# Fitting a helical minibinder to a SnoaL-like polyketide cyclase

A phenylalanine in a loop of glycines and aspartates was the landmark of this site on a SnoaL-like polyketide cyclase from Actinomycetes. The site also took in a helix and loops rich in glycine and proline.

Target sequence: MSDDITRLVGAWKALWNGDFGDVDELIAPDVRVHAALADGGDGSAIDDAKAMTGWVAQLRGPLPDLVFDIEVGPIVQDDLLALRWRATGTYGGGFPGAGAPVGTPVDFTGVDLLRVRDGQIVEYWLNSDMLLLLTQLCVQPTEPSAI

Starting binder: HRRRRRRRRRRLRRQLDALEYVERRFARRIRELERTLRRYERELRRARRYGDGGGGAVAAAAAKVDAARRRLEYLRNVRKNIRYQKREVEAALA

Modelled complex:
Amino acid sequence: MSDDITRLVGAWKALWNGDFGDVDELIAPDVRVHAALADGGDGSAIDDAKAMTGWVAQLRGPLPDLVFDIEVGPIVQDDLLALRWRATGTYGGGFPGAGAPVGTPVDFTGVDLLRVRDGQIVEYWLNSDMLLLLTQLCVQPTEPSAI
Amino acid sequence: HRRRRRRRRRRLRRQLDALEYVERRFARRIRELERTLRRYERELRRARRYGDGGGGAVAAAAAKVDAARRRLEYLRNVRKNIRYQKREVEAALA
């Protein structure tokens, strides 16, 4: 694995672990994000480094000790890089609709697919197992109207 | 020691600057959604007053109000959590 890829993966992991010090160097100015977001969005509003920082800060708010680790990868082909990660932490409160008490452990996984150009991330596809997280936090869907 | 401490402080200041920018963006989103919610609430009142008795228009308007309220609560919680993260960085800079 090249030193450039090692550095990029390290900076990416650091970002998701709450270190924003290199975000402007890591994230391309017109990054495209594809993700199913908790608010129903598709990621398209996450279109620069500052929006990326906001997304990470949003996730880490209720999970202030969340730690992302790489389980598999990087897998590299051409300008694409894939990672399987695992995130572990403790619920700190403040997630809307959560029934779990503060202190509840969380443990969930996902896959990142990253397109890299000129040492920066230009495109990001996220598939995460958010059902695990929402289940662990006891977030209940709005019950459909019983007719 | 002194050079490492300076690099650490510069990194923390960049992180604080990023959090301040993000907080301002969420504050703007909250204000925009508050305006949208007020508009949806007026639409719901109008549907209740002048809508037909079928309930479809009232139900549609009520759903928009409920969705906007849930989203507003979420954004306010996010902003609160960003402020908490800022305080931690500020403490590390002190």
């Amino acid at each position: 694995m090249s030193d450039d890829i090692t550095r990029l993966v390290g900076a990416w992991k650091a970002l998701w672990n709450g270190d924003f010090g290199d975000v402007d160097e890591l994230i391309a100015p017109d990054v495209r994000v594809h993700a199913a977001l908790a608010d129903g969005g598709d990621g398209s509003a996450i279109d620069d480094a500052k929006a990326m920082t906001g997304w990470v800060a949003q996730l880490r708010g209720p999970l202030p000790d969340l730690v992302f680790d790489i389980e598999v990868g990087p897998i590299v082909q051409d300008d694409l890089l894939a990672l399987r990660w695992r995130a572990t932490g403790t619920y700190g409160g403040g997630f809307p609709g959560a029934g779990a008490p503060v202190g509840t452990p969380v443990d969930f996984t996902g896959v990142d697919l990253l397109r890299v150009r000129d040492g920066q991330i230009v495109e990001y596809w996220l598939n995460s197992d958010m059902l695990l997280l929402l289940t662990q936090l006891c977030v209940q869907p709005t019950e459909p109207s019983a007719i | 020691h002194r050079r490492r401490r300076r690099r650490r402080r510069r990194r923390l200041r960049r992180q604080l600057d990023a959090l301040e920018y993000v907080e301002r963006r969420f504050a703007r989103r909250i204000r925009e959604l508050e305006r949208t919610l007020r508009r949806y609430e007026r639409e719901l009142r109008r549907a209740r007053r002048y809508g037909d008795g079928g309930g479809g228009a009232v139900a549609a308007a009520a759903a928009k109000v409920d969705a906007a309220r849930r989203r507003l609560e979420y954004l306010r919680n996010v902003r609160k959590n960003i402020r908490y993260q800022k305080r931690e960085v500020e403490a590390a800079l002190a």

All structures and binding outcomes here came from prediction, not measurement.

The binder's first helix lay against the target's Phe20 loop and reached Lys50 through Gln58, while its second helix met target Gln58, Gly61 and Pro96. Each new design was made from the best so far, called the working design.

## 1. Q15D/Y74F

Binder Gln15, in the first helix, hydrogen-bonded to the backbone of target Gly18 and rested on Phe20. Binder Tyr74, in the second, hydrogen-bonded to target Gln58 and touched Pro96. The mutant was predicted to be a worse binder and was dropped. It had no reliable pose, leaving each mutation's role unclear.

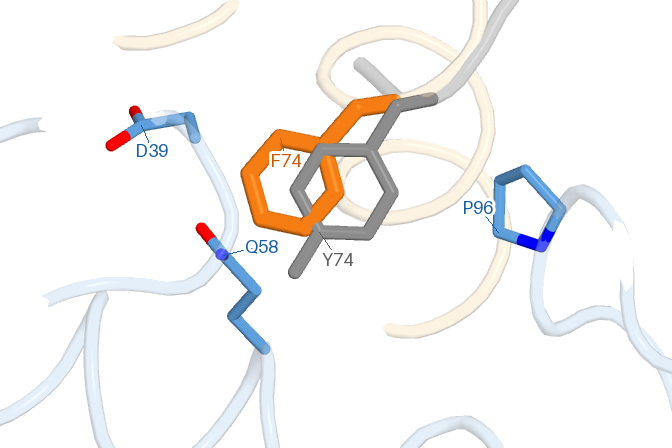
Y74F near target Asp39, Gln58 and Pro96, with the variant overlaid on the earlier pose, the old side chain gray, the new one orange and target residues blue. Throughout, dashed lines are the polar contacts of just the one model drawn; some don't hold up in repeat predictions, and the text doesn't count them.

## 2. R14V/Y74F

Y74F was next paired with a mutation of first-helix Arg14, which hydrogen-bonded to the backbone of target Gly21. The pair lowered predicted affinity and was discarded. Its placement was uncertain, but valine's side chain cannot donate a hydrogen bond, which may have loosened the hold on the loop.

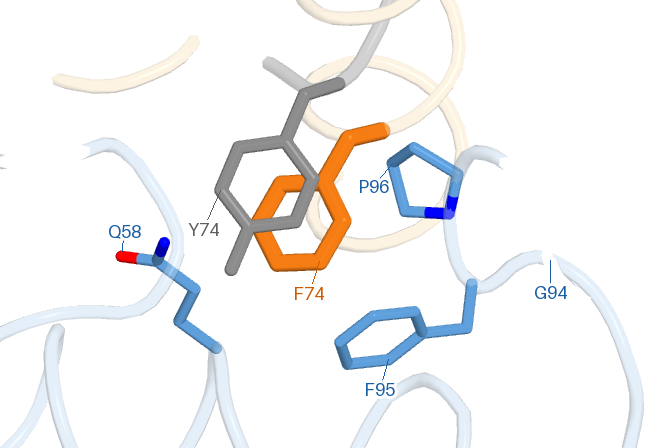
Y74F with target Gln58, Gly94, Phe95 and Pro96.

## 3. D66L/Y74F

Here Y74F accompanied a mutation of second-helix Asp66, which had no consistent target contact. Relative to the starting binder, the pair strengthened the modelled association and became the working design.

Phe74 lay against target Gln58, Pro62 and Pro96, although the tyrosine's hydrogen bond was gone, as was binder Arg71's salt bridge to target Asp39. A nonpolar ring plausibly suited the prolines, and leucine may have steadied the helix. Since all three designs so far contained Y74F, its companion evidently mattered.

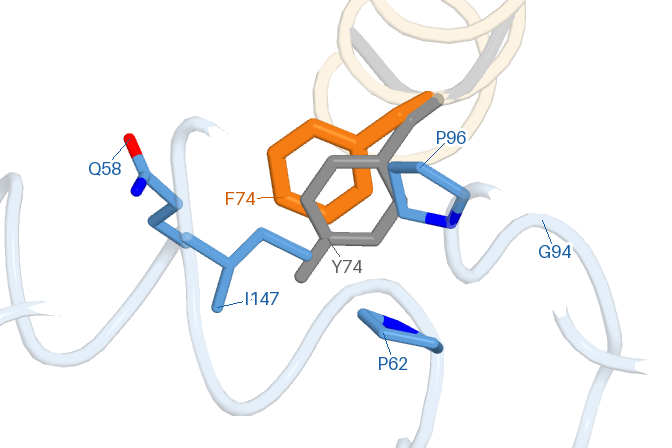
Y74F among target Gln58, Pro62, Gly94 and Pro96, with the old binder overlaid on the new pose.

## 4. R14P/F74L

Binder Arg14 now also formed a salt bridge with target Asp22, while Phe74 sat against the target's prolines. The mutant was predicted to be a far worse binder and was set aside. No dependable pose emerged. Proline may have distorted the helix besides removing a charge, and leucine offered no flat aromatic face.

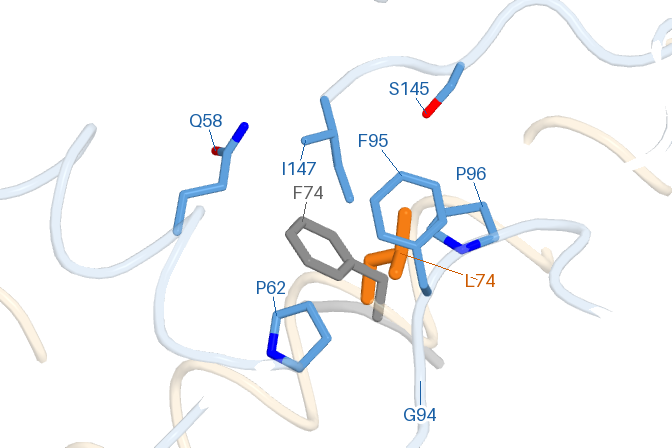
F74L near target Gln58, Pro62 and Pro96, with the variant overlaid on the earlier pose.

## 5. R11H/V78L

First-helix Arg11 formed salt bridges with target Asp19 and Asp22, and second-helix Val78 touched target Gln58 and Gly61. These mutations sharply lowered computed affinity and were not kept. The binder could not be placed reliably, but a shorter, mostly neutral histidine probably made a poor partner for the aspartates. Leucine's bulk may have added to the cost.

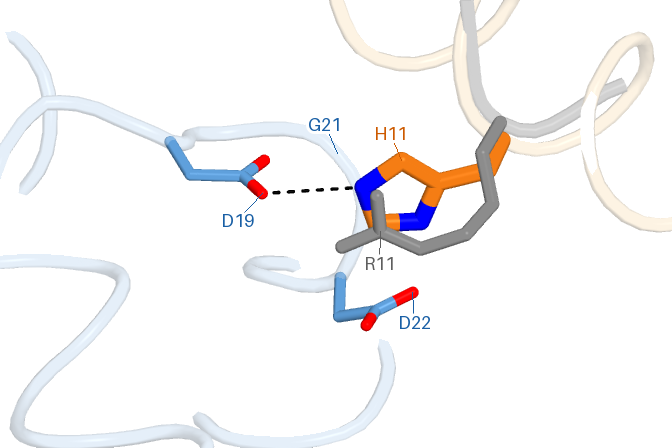
R11H with target Asp19, Gly21 and Asp22.

## 6. Q15S/V78L

V78L returned alongside a mutation of binder Gln15, which now hydrogen-bonded to the target backbone at Gly18, Phe20 and Gly21. Relative to the working design, the pair weakened the predicted association and was dropped. The pose was unresolved. Serine may have been too short to reach the backbone, though V78L could also have contributed.

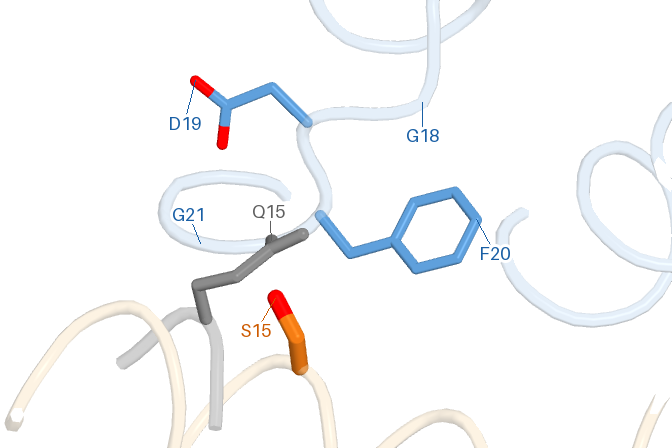
Q15S beside target Gly18, Asp19, Phe20 and Gly21.

## 7. Q15M/F26N

Binder Gln15 held the loop backbone, and Phe26, farther along the same helix, leaned on target Gln58. Replacing both gave what was expected to be a worse binder, so the working design stood. Without a trustworthy pose, only chemistry suggested a reason: methionine lacked glutamine's hydrogen-bonding amide, and asparagine lacked phenylalanine's broad surface.

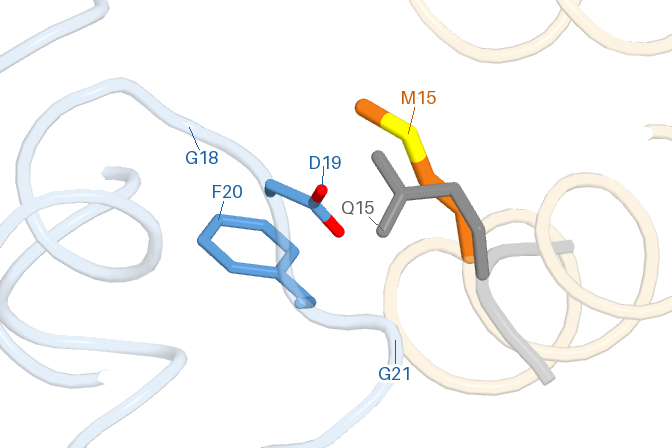
Q15M beside target Gly18, Asp19, Phe20 and Gly21.

## 8. R70Y/N81Q

In the second helix, Arg70 grazed target Pro96 and Gly97, and Asn81 brushed target Arg60, Gly61 and Pro64. The mutations left predicted affinity about unchanged and were not adopted. Tyr70 settled against Pro96, and Gln81 against Gly61 and Pro64, so closer contact alone was apparently not enough.

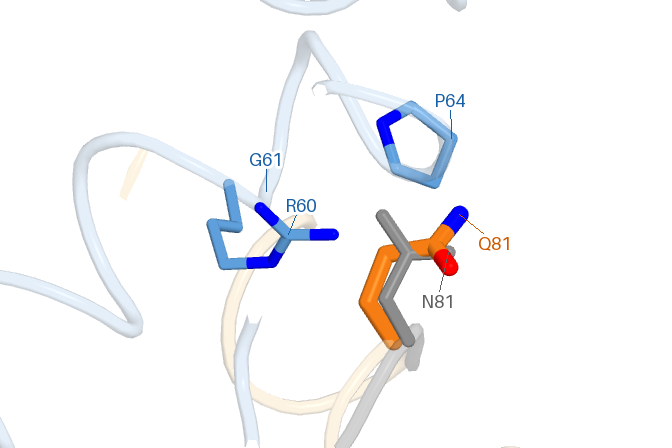
N81Q with target Arg60, Gly61 and Pro64.

## 9. Y21W/R29L

In the first helix, Tyr21 rested on target Lys50, and Arg29 hydrogen-bonded to target Gln58. The pair strengthened the modelled association and joined the working design.

Trp21 still lay on Lys50, whereas Leu29 had no lasting target contact. The larger ring may have covered the lysine better, but the contacts did not clearly explain the gain, and neither mutation was tested alone.

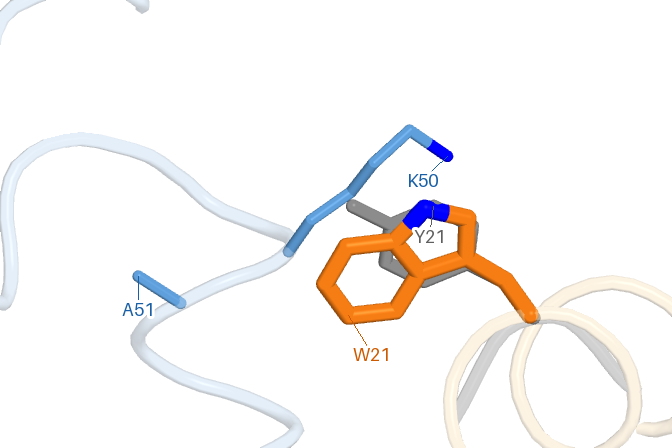
Y21W with target Lys50 and Ala51.

## 10. E73N

Second-helix Glu73 made no consistent contact with the target. The mutant was predicted to be a better binder and became the working design.

Asn73 only skimmed target Gly94, but binder Arg70 now pressed against target Gly97. The benefit may have been indirect, with the loss of a negative charge freeing Arg70 or easing repulsion from an acidic target.

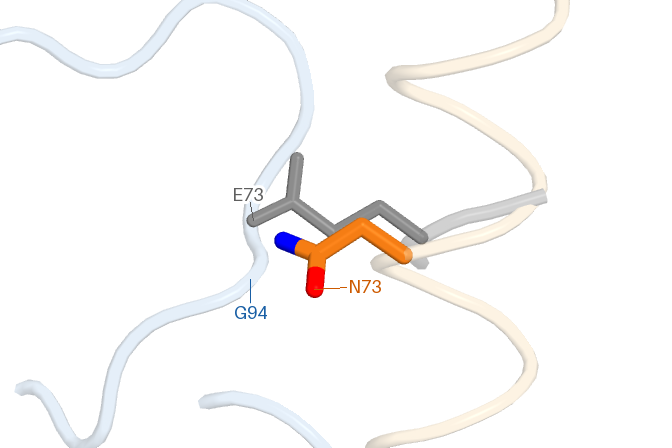
E73N near target Gly94.

## 11. Q15S/R70H

Binder Gln15 retained its backbone hydrogen bonds, and Arg70 lay on target Pro96 and Gly97. Mutating them lowered predicted affinity, and both original residues stayed. Ser15 only brushed target Asp19, Phe20 and Gly21, while His70 had no steady partner. Either loss could have accounted for the decline.

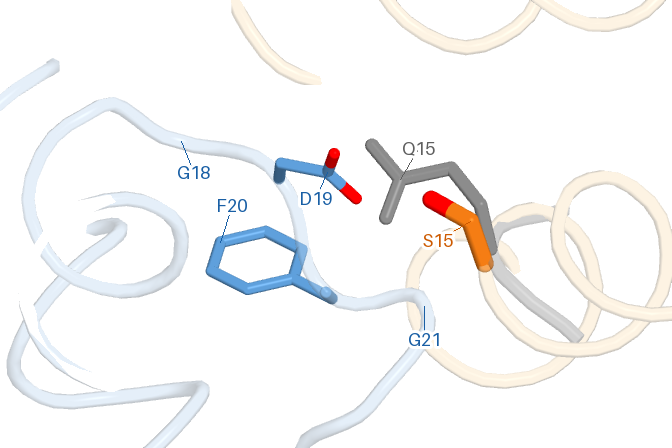
Q15S with the target loop from Gly18 to Gly21.

## 12. R11M

Binder Arg11 bridged target Asp19 and Asp22 and touched Gly21. Relative to the working design, R11M greatly weakened the computed association and was rejected. No reliable pose remained, but this single mutation isolated the position. Methionine kept much of arginine's length without its charge, which pointed to the salt bridges and agreed with the histidine design.

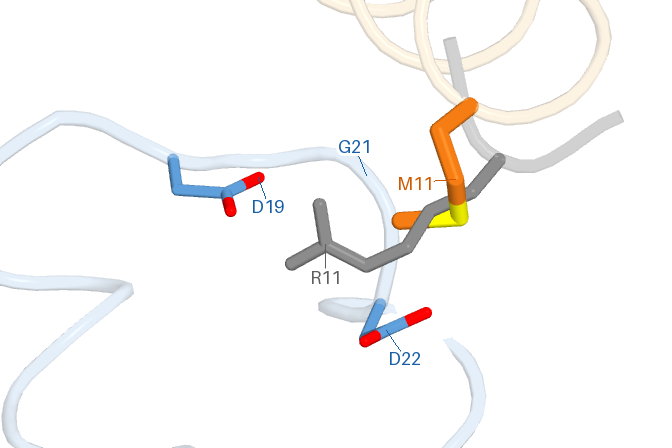
R11M with target Asp19, Gly21 and Asp22.

## 13. Q15S/R25E

Binder Gln15 still gripped the loop, whereas first-helix Arg25, initially paired with target Asp48, no longer had a steady contact. The mutant was predicted to be a worse binder and was dropped. Ser15 again made only glancing contact with the loop, consistent with insufficient reach. Glu25 found no partner, though its charge may have been unfavorable near an acidic target.

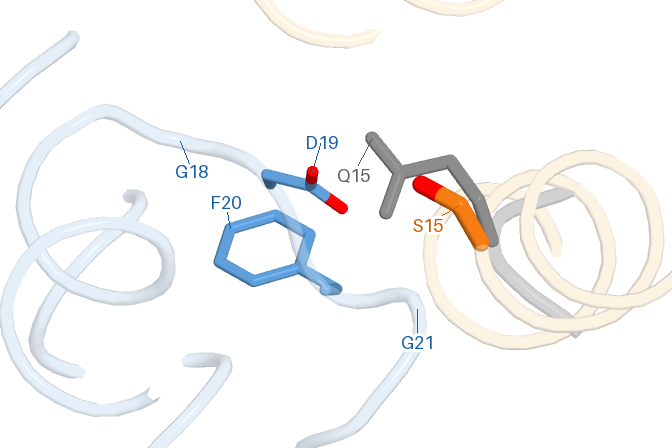
Q15S near target Gly18, Asp19, Phe20 and Gly21.

## 14. Q15D/R79Y

This design changed the loop-binding Gln15 together with second-helix Arg79, which had no regular target contact. The pair lowered predicted affinity steeply and was discarded. The pose was uncertain, but a short, negative side chain near target Asp19 and Asp22 plausibly added repulsion to lost hydrogen bonds, as it may have in design 1.

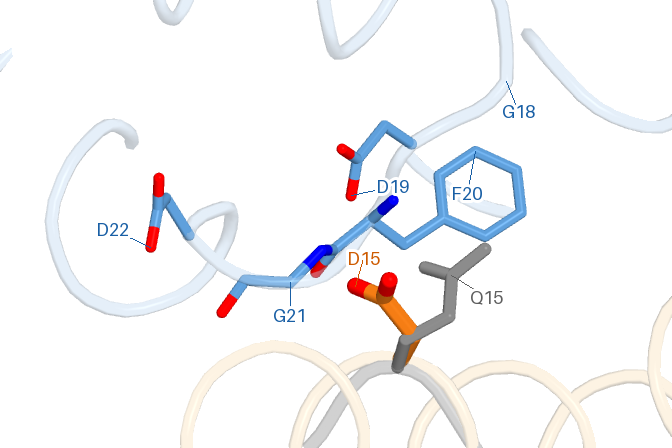
Q15D beside target Gly18 through Asp22, with the variant overlaid on the earlier pose.

## 15. V22L/V65A

First-helix Val22 touched target Thr53, while second-helix Val65 had no persistent target contact. Relative to the working design, the pair greatly strengthened the predicted association and was kept.

Leu22 reached target Phe20 as well as Thr53. Ala65 gained no steady contact, and binder Ile82 lost its contact with target Ala57. Leucine probably extended the hydrophobic patch around Phe20, but both new residues also favor helices more than valine does, so the credit could not be divided.

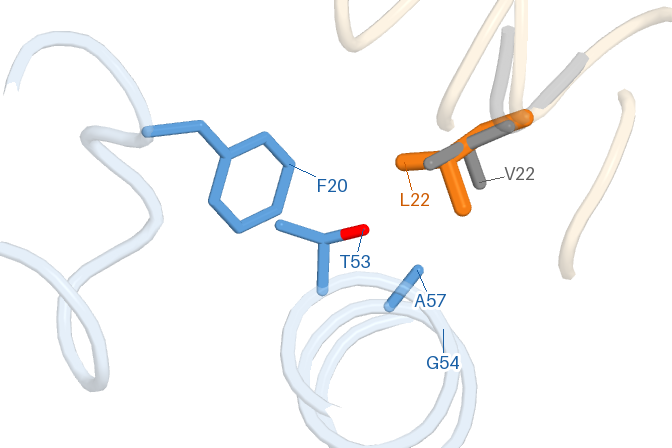
V22L among target Phe20, Thr53, Gly54 and Ala57.

## The resulting binder

Design 15 was the best overall, carrying Y21W/V22L/R29L/V65A/D66L/E73N/Y74F. It was predicted to bind far better than the starting binder, with a confidently modelled interface.

Final sequence: HRRRRRRRRRRLRRQLDALEWLERRFARLIRELERTLRRYERELRRARRYGDGGGGAVAAAAAKALAARRRLNFLRNVRKNIRYQKREVEAALA

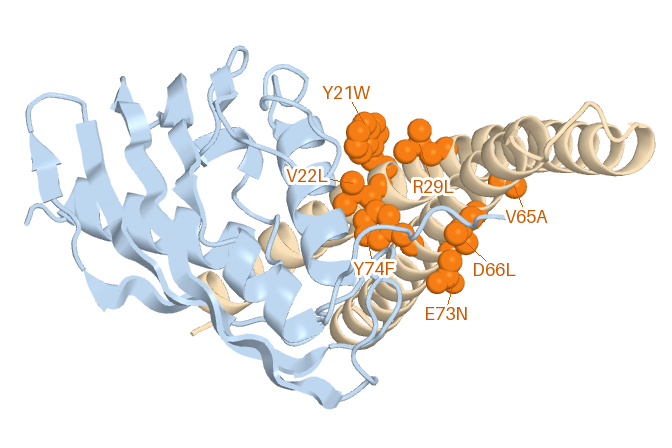
The whole final complex, with the target pale blue, the binder pale orange and side chains that differ from the start as orange spheres.

## What the predictions favored

At the target's acidic loop, the predictions favored long polar side chains: binder Arg11 and Arg14 for the aspartates, and Gln15 for the backbone. Every design that replaced one of them fared worse, although only Arg11 was tested alone.

Elsewhere they favored largely nonpolar contact. Binder Ala18, Leu19 and Leu22 gathered around target Phe20, and Trp21 lay on target Lys50. Binder Phe26, Phe74 and Val78 met target Gln58, with Phe74 also reaching the prolines and Arg70 resting on target Pro96 and Gly97. A neutral asparagine was preferred to glutamate at binder position 73.

The predictions argued against removing the binder's positive charge at position 11 and against short or acidic residues at 15. Valine or proline at 14, methionine at 15, glutamate at 25, asparagine at 26, histidine at 70 and leucine at 74 or 78 also warranted caution, though each was tested only in a pair.